Engineer: A lysine juts from the middle of a helical site rich in positive charge. The target is ribosomal protein uL29 from Granulicella: MELEKIRSLSEEELKGEEAKAAEQLFRIRFAKSLGKQEGVSKIRSLKLDIARFKTIARERQLATAKAGKE

The starting binder is this nanobody: QVQLVESGGGLVQPGGSLRLSCAASGSTYVSLYQGWYRQAPGKQRELVAHITEDGSTNYADSVKGRFTISRDNAKNTVYLQMNSLKPEDTAVYYCNEMSVDVSDDSDDDGELYESWGQGTQVTVSS

Predicted complex (target, then binder):
């Protein structure tokens, strides 16, 4: 997913996209454990997407906390 | 893990300048967020500046207009240019990075790993 698109997502949309990517990772890894290679090439991009979702959510939390403290 | 090495600290007079460097190493990690924090004696560690994956920057109010964070991706190095230094800028400065291991042989789900350098002392004394 493009980083510009990810920055356009709401807090709830970010959580939804993270959950979708995590489910895809689970399915790919489960199939891989059974000897199926479908989607293994996507593991890297899915992990990167999840990390980006988490990072952008953290940036927003830090931005709202700057006015006070924590 | 990612290893971070700071350099460029030292002693400077008020109004002077210093440039901190933070070199990163690590082969399977992708950096998402890099920043500088500082901790003065008896105080909590505070954010000074950060730079995101797409190059957006953010600064603490106390350093805006005086400090500039930048990144050289070819050298895997982040810089903090500190101008118009004040005695209250005296602290240990720490480089920080949030990264992800994108290898396909780990079973994590894009977990963020936080890495810190050893710190470099900046002293601004009259």
């Amino acid at each position: 997913m493009e980083l510009e698109k990810i920055r356009s997502l709401s807090e709830e949309e970010l959580k939804g996209e993270e959950a979708k990517a995590a489910e895809q990772l689970f399915r790919i890894r489960f199939a891989k454990s059974l000897g199926k290679q479908e989607g293994v090439s996507k593991i890297r991009s899915l992990k990167l997407d999840i990390a980006r979702f988490k990072t952008i959510a953290r940036e927003r939390q830090l931005a709202t906390a700057k006015a006070g403290k924590e | 893990q990612v290893q971070l090495v700071e350099s460029g600290g030292g002693l400077v007079q008020p109004g002077g300048s210093l440039r901190l460097s933070c070199a990163a190493s690590g082969s399977t990690y992708v950096s998402l967020y890099q920043g500088w924090y500082r901790q003065a004696p008896g105080k909590q560690r505070e954010l000074v500046a950060h730079i995101t994956e797409d190059g957006s920057t953010n600064y603490a109010d106390s350093v805006k207009g005086r400090f500039t964070i930048s990144r050289d991706n070819a050298k895997n190095t982040v810089y903090l240019q500190m101008n118009s230094l004040k005695p209250e800028d005296t602290a240990v400065y720490y480089c920080n990075e949030m990264s992800v291991d994108v290898s396909d042989d780990s079973d994590d789900d894009g977990e963020l790993y936080e890495s810190w350098g050893q710190g470099t002392q900046v002293t601004v004394s009259s």

How does it sit?

Analyst: Numbering each chain sequentially, that lysine is target Lys47, which the binder's acidic CDR3 loop meets along with target Arg29. CDR1 covers the neighboring helix surface, while CDR2 reaches target Arg7 and Arg52. Every structure and binding outcome here is a computational prediction, not a measurement.

Engineer: What happens with binder Leu32 to Ile, Asp54 to Tyr and Leu112 to Phe?

Analyst: The variant ranks lower, with no reliable pose. Both leucines originally rest against target Ala51, and Asp54 pairs with target Arg7. Altered shape or lost charge could be responsible.

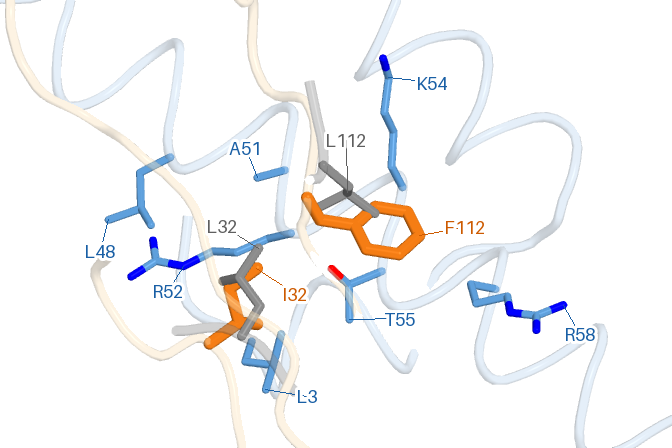
Leu112 to Phe and Leu32 to Ile near target Ala51, Lys54 and Thr55, with old side chains gray, new ones orange and target residues blue. Only one of the repeated predictions is pictured each time, with dashes for its possible hydrogen bonds; the text counts only contacts that most of the models share.

Engineer: And Tyr59 to Trp with Asp109 to Val?

Analyst: The ranking barely moves. In CDR2, Trp59 gains a backbone hydrogen bond to target Lys66. In CDR3, Val109 still touches target Leu25 but gives up the salt bridge to Arg29.

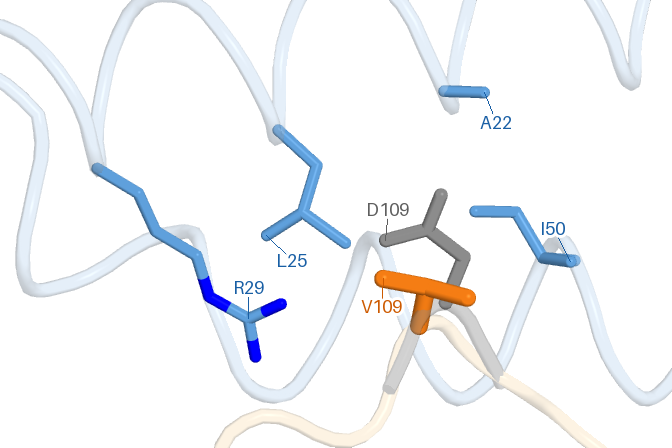
Asp109 to Val near target Leu25 and Arg29.

Engineer: What about Glu53 to Asp, Met98 to Glu and Leu112 to Phe?

Analyst: They are predicted to bind worse, and placement is uncertain. The shorter Asp53 might miss Glu53's salt bridge to target Arg52. Phe112 recurs, but again in company.

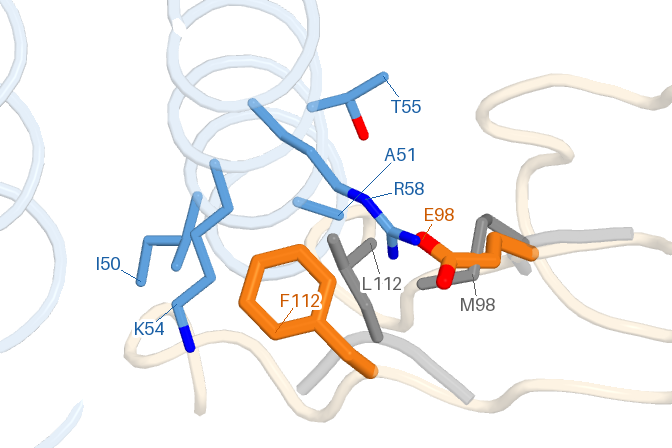
Leu112 to Phe and Met98 to Glu, laid onto the earlier pose near target Lys54 and Arg58.

Engineer: Suppose Leu32 to Ile comes with Asp104 to Tyr?

Analyst: That is computed to be unfavorable, with no dependable pose. Asp104 originally touches target Ile43. Isoleucine branches nearer the backbone and may fit Leu32's spot poorly, though neither mutation is isolated.

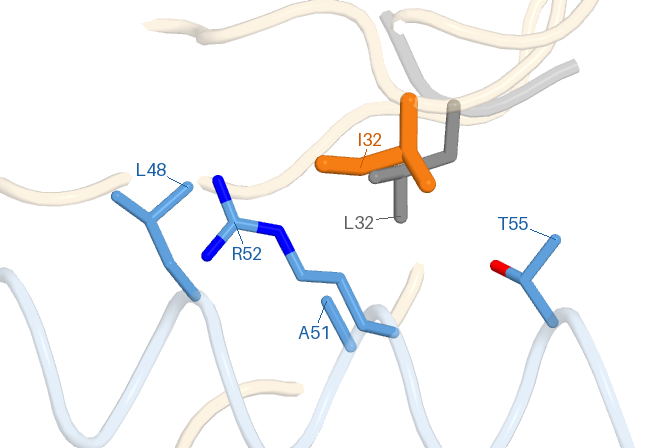
Leu32 to Ile near target Ala51 and Thr55.

Engineer: How do Met98 to His, Asp108 to Tyr and Gly110 to Met fare?

Analyst: Binding is less likely, by the model, and the pose is unresolved. Asp108's salt bridge to target Lys47 becomes impossible, and methionine may crowd the helix that Gly110 skims.

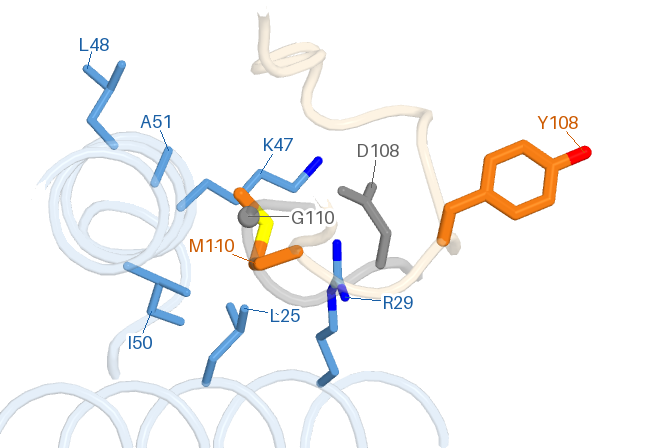
Gly110 to Met and Asp108 to Tyr near target Arg29, Lys47 and Ala51.

Engineer: Take Met98 to Asn and Asp107 to Leu.

Analyst: The step is computed to be neutral. Asn98 hydrogen-bonds to target Arg58, which methionine only grazed. Leu107 keeps the bond to target Arg29, which uses the binder's backbone.

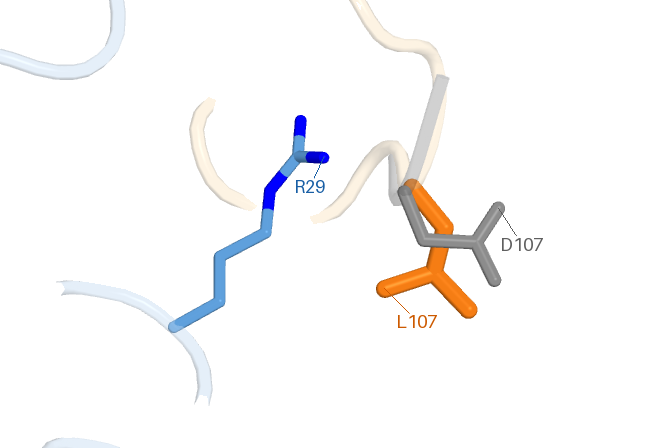
Asp107 to Leu beside target Arg29.

Engineer: What do Tyr33 to Met and Tyr59 to Gly do?

Analyst: They rank far higher and become the best design so far. Neither tyrosine had a steady contact. Now Met33 in CDR1 lies against target Thr55 and Glu59, and Gly59's backbone bonds to target Lys66. Binder Leu47 also reaches target Leu62, and binder Thr52 hydrogen-bonds to target Glu59. Removing two bulky rings may let this face settle closer.

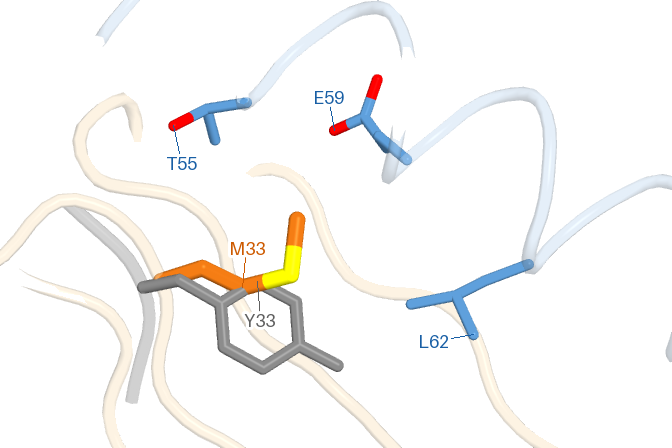
Tyr33 to Met near target Thr55, Glu59 and Leu62.

Engineer: From there, Thr52 to His and Asn58 to Trp?

Analyst: Predicted binding is about the same. His52 bonds to target Arg7 in place of Glu59. Trp58 leans on target Lys66, but the hydrogen bonds to that lysine from binder positions 58 and 59 go. Gains may offset losses.

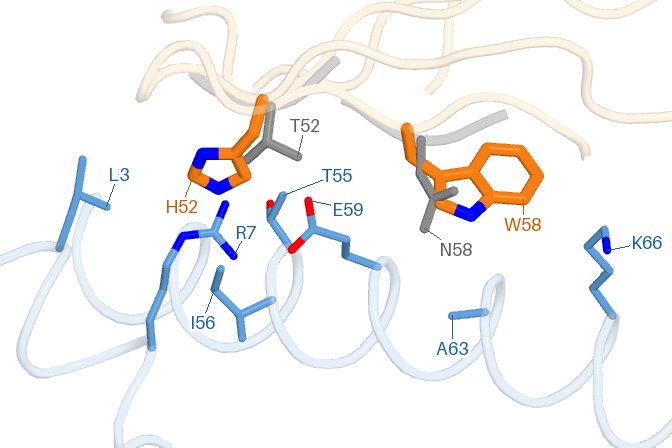
Thr52 to His and Asn58 to Trp near target Arg7, Glu59 and Lys66.

Engineer: And Val30 to Pro with Ser106 to Asp?

Analyst: The design holds its rank. Pro30, like valine, only brushes target Arg44 and Leu48. Asp106 turns a hydrogen bond to target Lys47 into a salt bridge, without evident benefit.

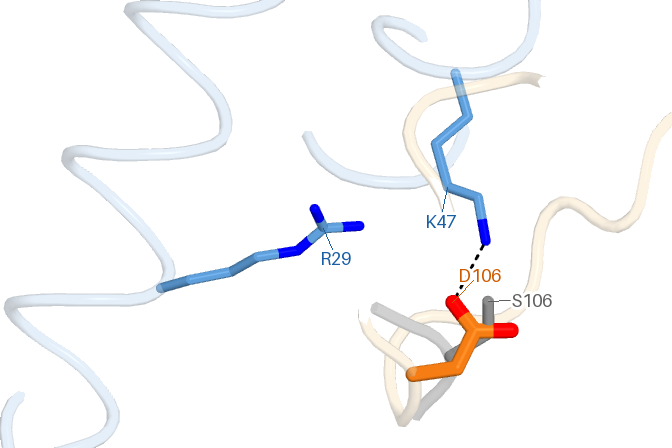
Ser106 to Asp near target Arg29 and Lys47.

Engineer: What follows from Asp54 to Thr, Asn58 to Asp and Gly59 to Val?

Analyst: Worse predicted binding. Asp58 gains a salt bridge to target Lys66, and Val59 keeps its backbone bond. However, Thr54 cannot form the salt bridge to target Arg7, and binder Thr52 releases target Glu59. Those losses may outweigh the gain.

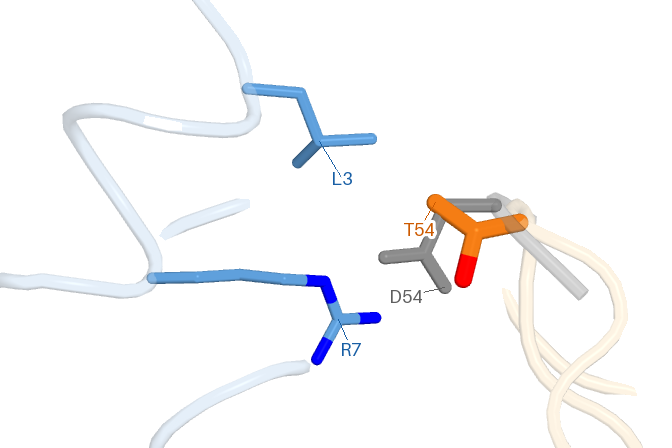
Asp54 to Thr near target Leu3 and Arg7.

Engineer: How about Gly59 to Asp and Asp107 to Ser?

Analyst: The model sees little difference. Both positions keep their backbone bonds, to target Lys66 and Arg29 respectively, which probably explains the tolerance.

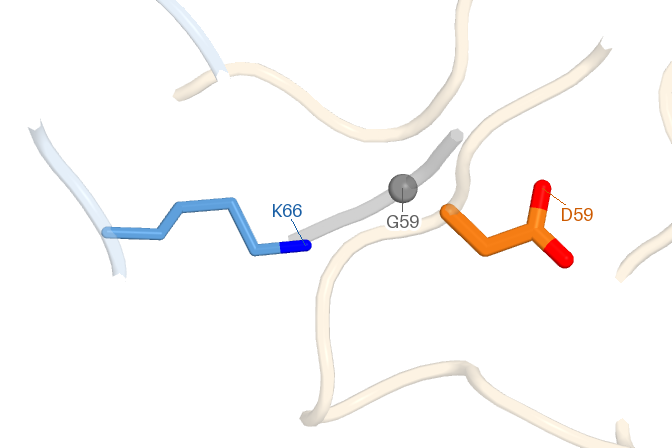
Gly59 to Asp beside target Lys66.

Engineer: Consider Gly59 to Thr, Asp109 to Gln and Gly110 to Asn.

Analyst: They rank about level. Thr59 retains its backbone bond. Gln109 leaves target Leu25 and Arg29 and, like Asn110, merely grazes target Lys54. A new salt bridge from binder Asp105 to target Lys32 may compensate.

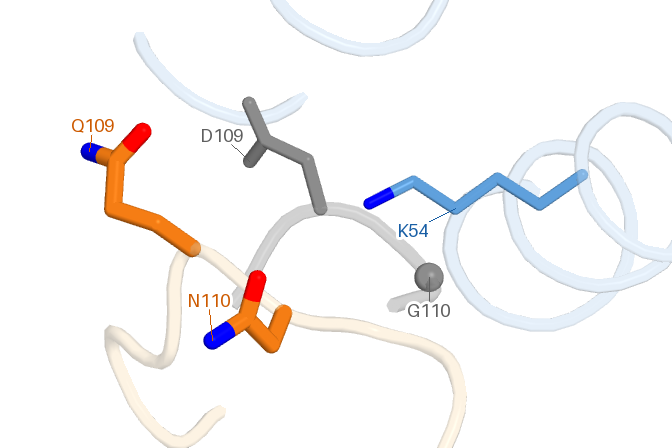
Asp109 to Gln and Gly110 to Asn near target Lys54, with the old binder laid onto the new pose.

Engineer: What of Ser103 to Ala, Ser106 to Val and Asp109 to Phe?

Analyst: Binding is about as likely as before, by the model. Ala103 and Val106 both make backbone bonds to target Lys47. Phe109 spreads over target Ala22, Leu25 and Phe26, while binder Asp107 takes over the salt bridge to Arg29.

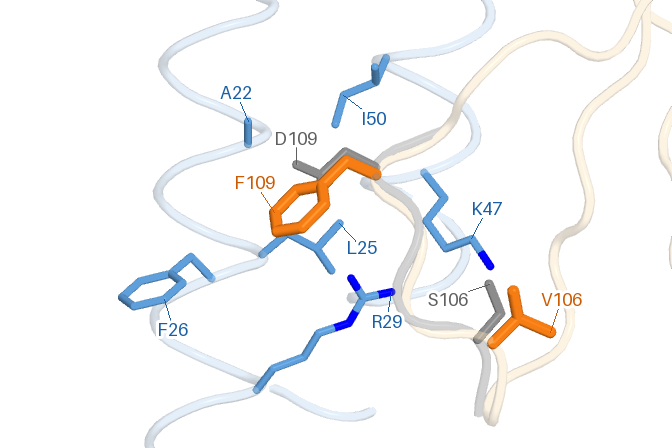
Asp109 to Phe and Ser106 to Val near target Leu25, Phe26, Arg29 and Lys47.

Engineer: And Glu53 to Leu with Asp108 to Gln?

Analyst: The pair is computed to be strongly unfavorable. Leu53 touches more of the target but loses the salt bridge to Arg52, and Gln108 keeps only backbone bonds to target Arg29 and Lys47. Binder Thr52 and Asn58 lose hydrogen bonds too. Extra packing apparently cannot replace these polar contacts.

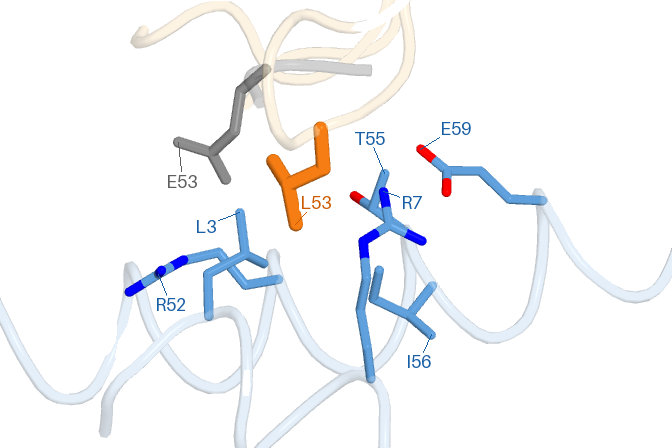
Glu53 to Leu near target Leu3, Arg52 and Ile56.

Engineer: What comes of Gly59 to Lys and Asp107 to Trp?

Analyst: The rank is essentially unchanged. Both backbone bonds persist, and Trp107 adds packing against target Arg29 to no clear effect.

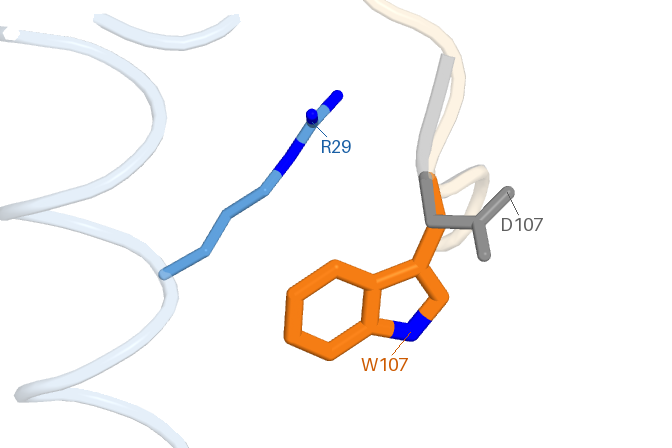
Asp107 to Trp beside target Arg29.

Engineer: Then Met98 to Leu and Ser103 to Asp?

Analyst: This variant is predicted to bind better and becomes the best design so far. Its mutated residues keep their contacts, Leu98 against target Arg58 and Asp103's backbone with target Lys47, so these don't explain the gain. Added negative charge may suit the site, and binder Asp105 now pairs with target Lys32.

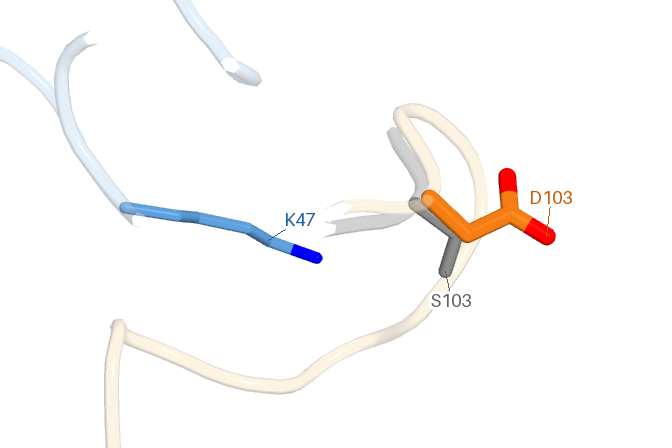
Ser103 to Asp beside target Lys47.

Engineer: On that design, Val30 to Ile, Asn58 to Asp and Asp108 to Ser?

Analyst: They rank higher and are kept. Ile30 stays against target Leu48, and Asp58 turns a faint contact with target Lys66 into a salt bridge. Ser108 preserves the backbone bonds to target Arg29 and Lys47 and adds a side-chain bond to Lys47. Credit can't be divided, but losing Asp108's charge is tolerated here, which casts suspicion on Leu53 in the earlier pair.

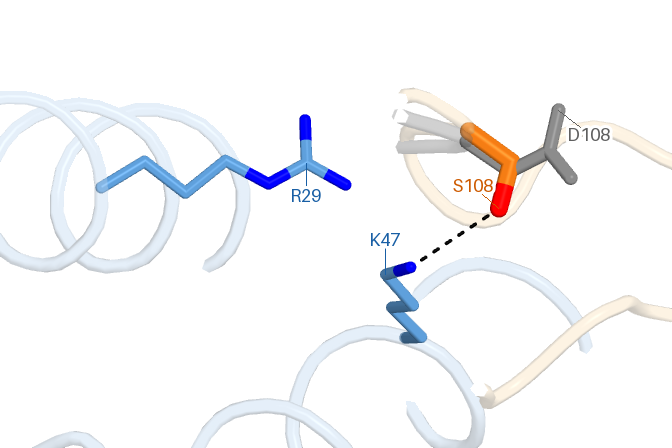
Asp108 to Ser near target Arg29 and Lys47.

Engineer: Which design is best overall?

Analyst: That last one, which ranks far above the start and has a confidently predicted interface: QVQLVESGGGLVQPGGSLRLSCAASGSTYISLMQGWYRQAPGKQRELVAHITEDGSTDGADSVKGRFTISRDNAKNTVYLQMNSLKPEDTAVYYCNELSVDVDDDSDSDGELYESWGQGTQVTVSS

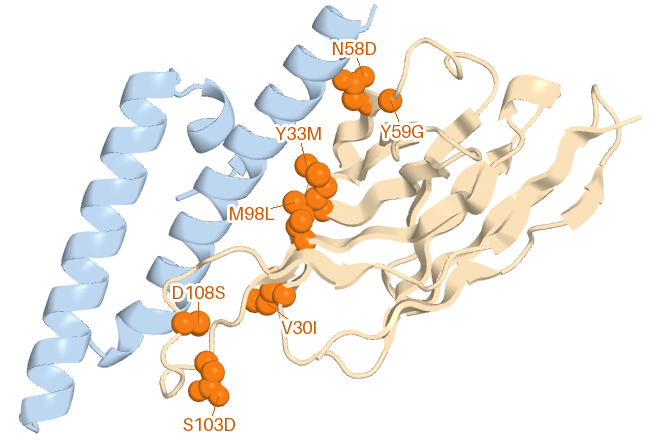
The final complex, target pale blue and binder pale orange, with side chains that differ from the start as orange spheres.

Engineer: So what does this target want?

Analyst: The predictions favor acidic binder residues facing its positive charges: Glu53 at target Arg52, Asp54 at Arg7 and Asp58 at Lys66. They favor aliphatic side chains along the helix, with binder Ile30, Leu32, Met33, Leu98 and Leu112 covering the target from Leu48 to Glu59. The largest gain comes from replacing binder tyrosines 33 and 59 together.

CDR3 holds target Arg29 and Lys47 largely through its backbone, and binder positions 106, 107 and 109 accept varied side chains, as does 59 in CDR2. Serine suits binder position 108, whereas tyrosine and glutamine appear only in lower-ranking variants. Although those mutations all come in combinations, the predictions argue against removing the acids at binder positions 53 and 54, shortening Glu53, or replacing Leu32 with isoleucine and Leu112 with phenylalanine.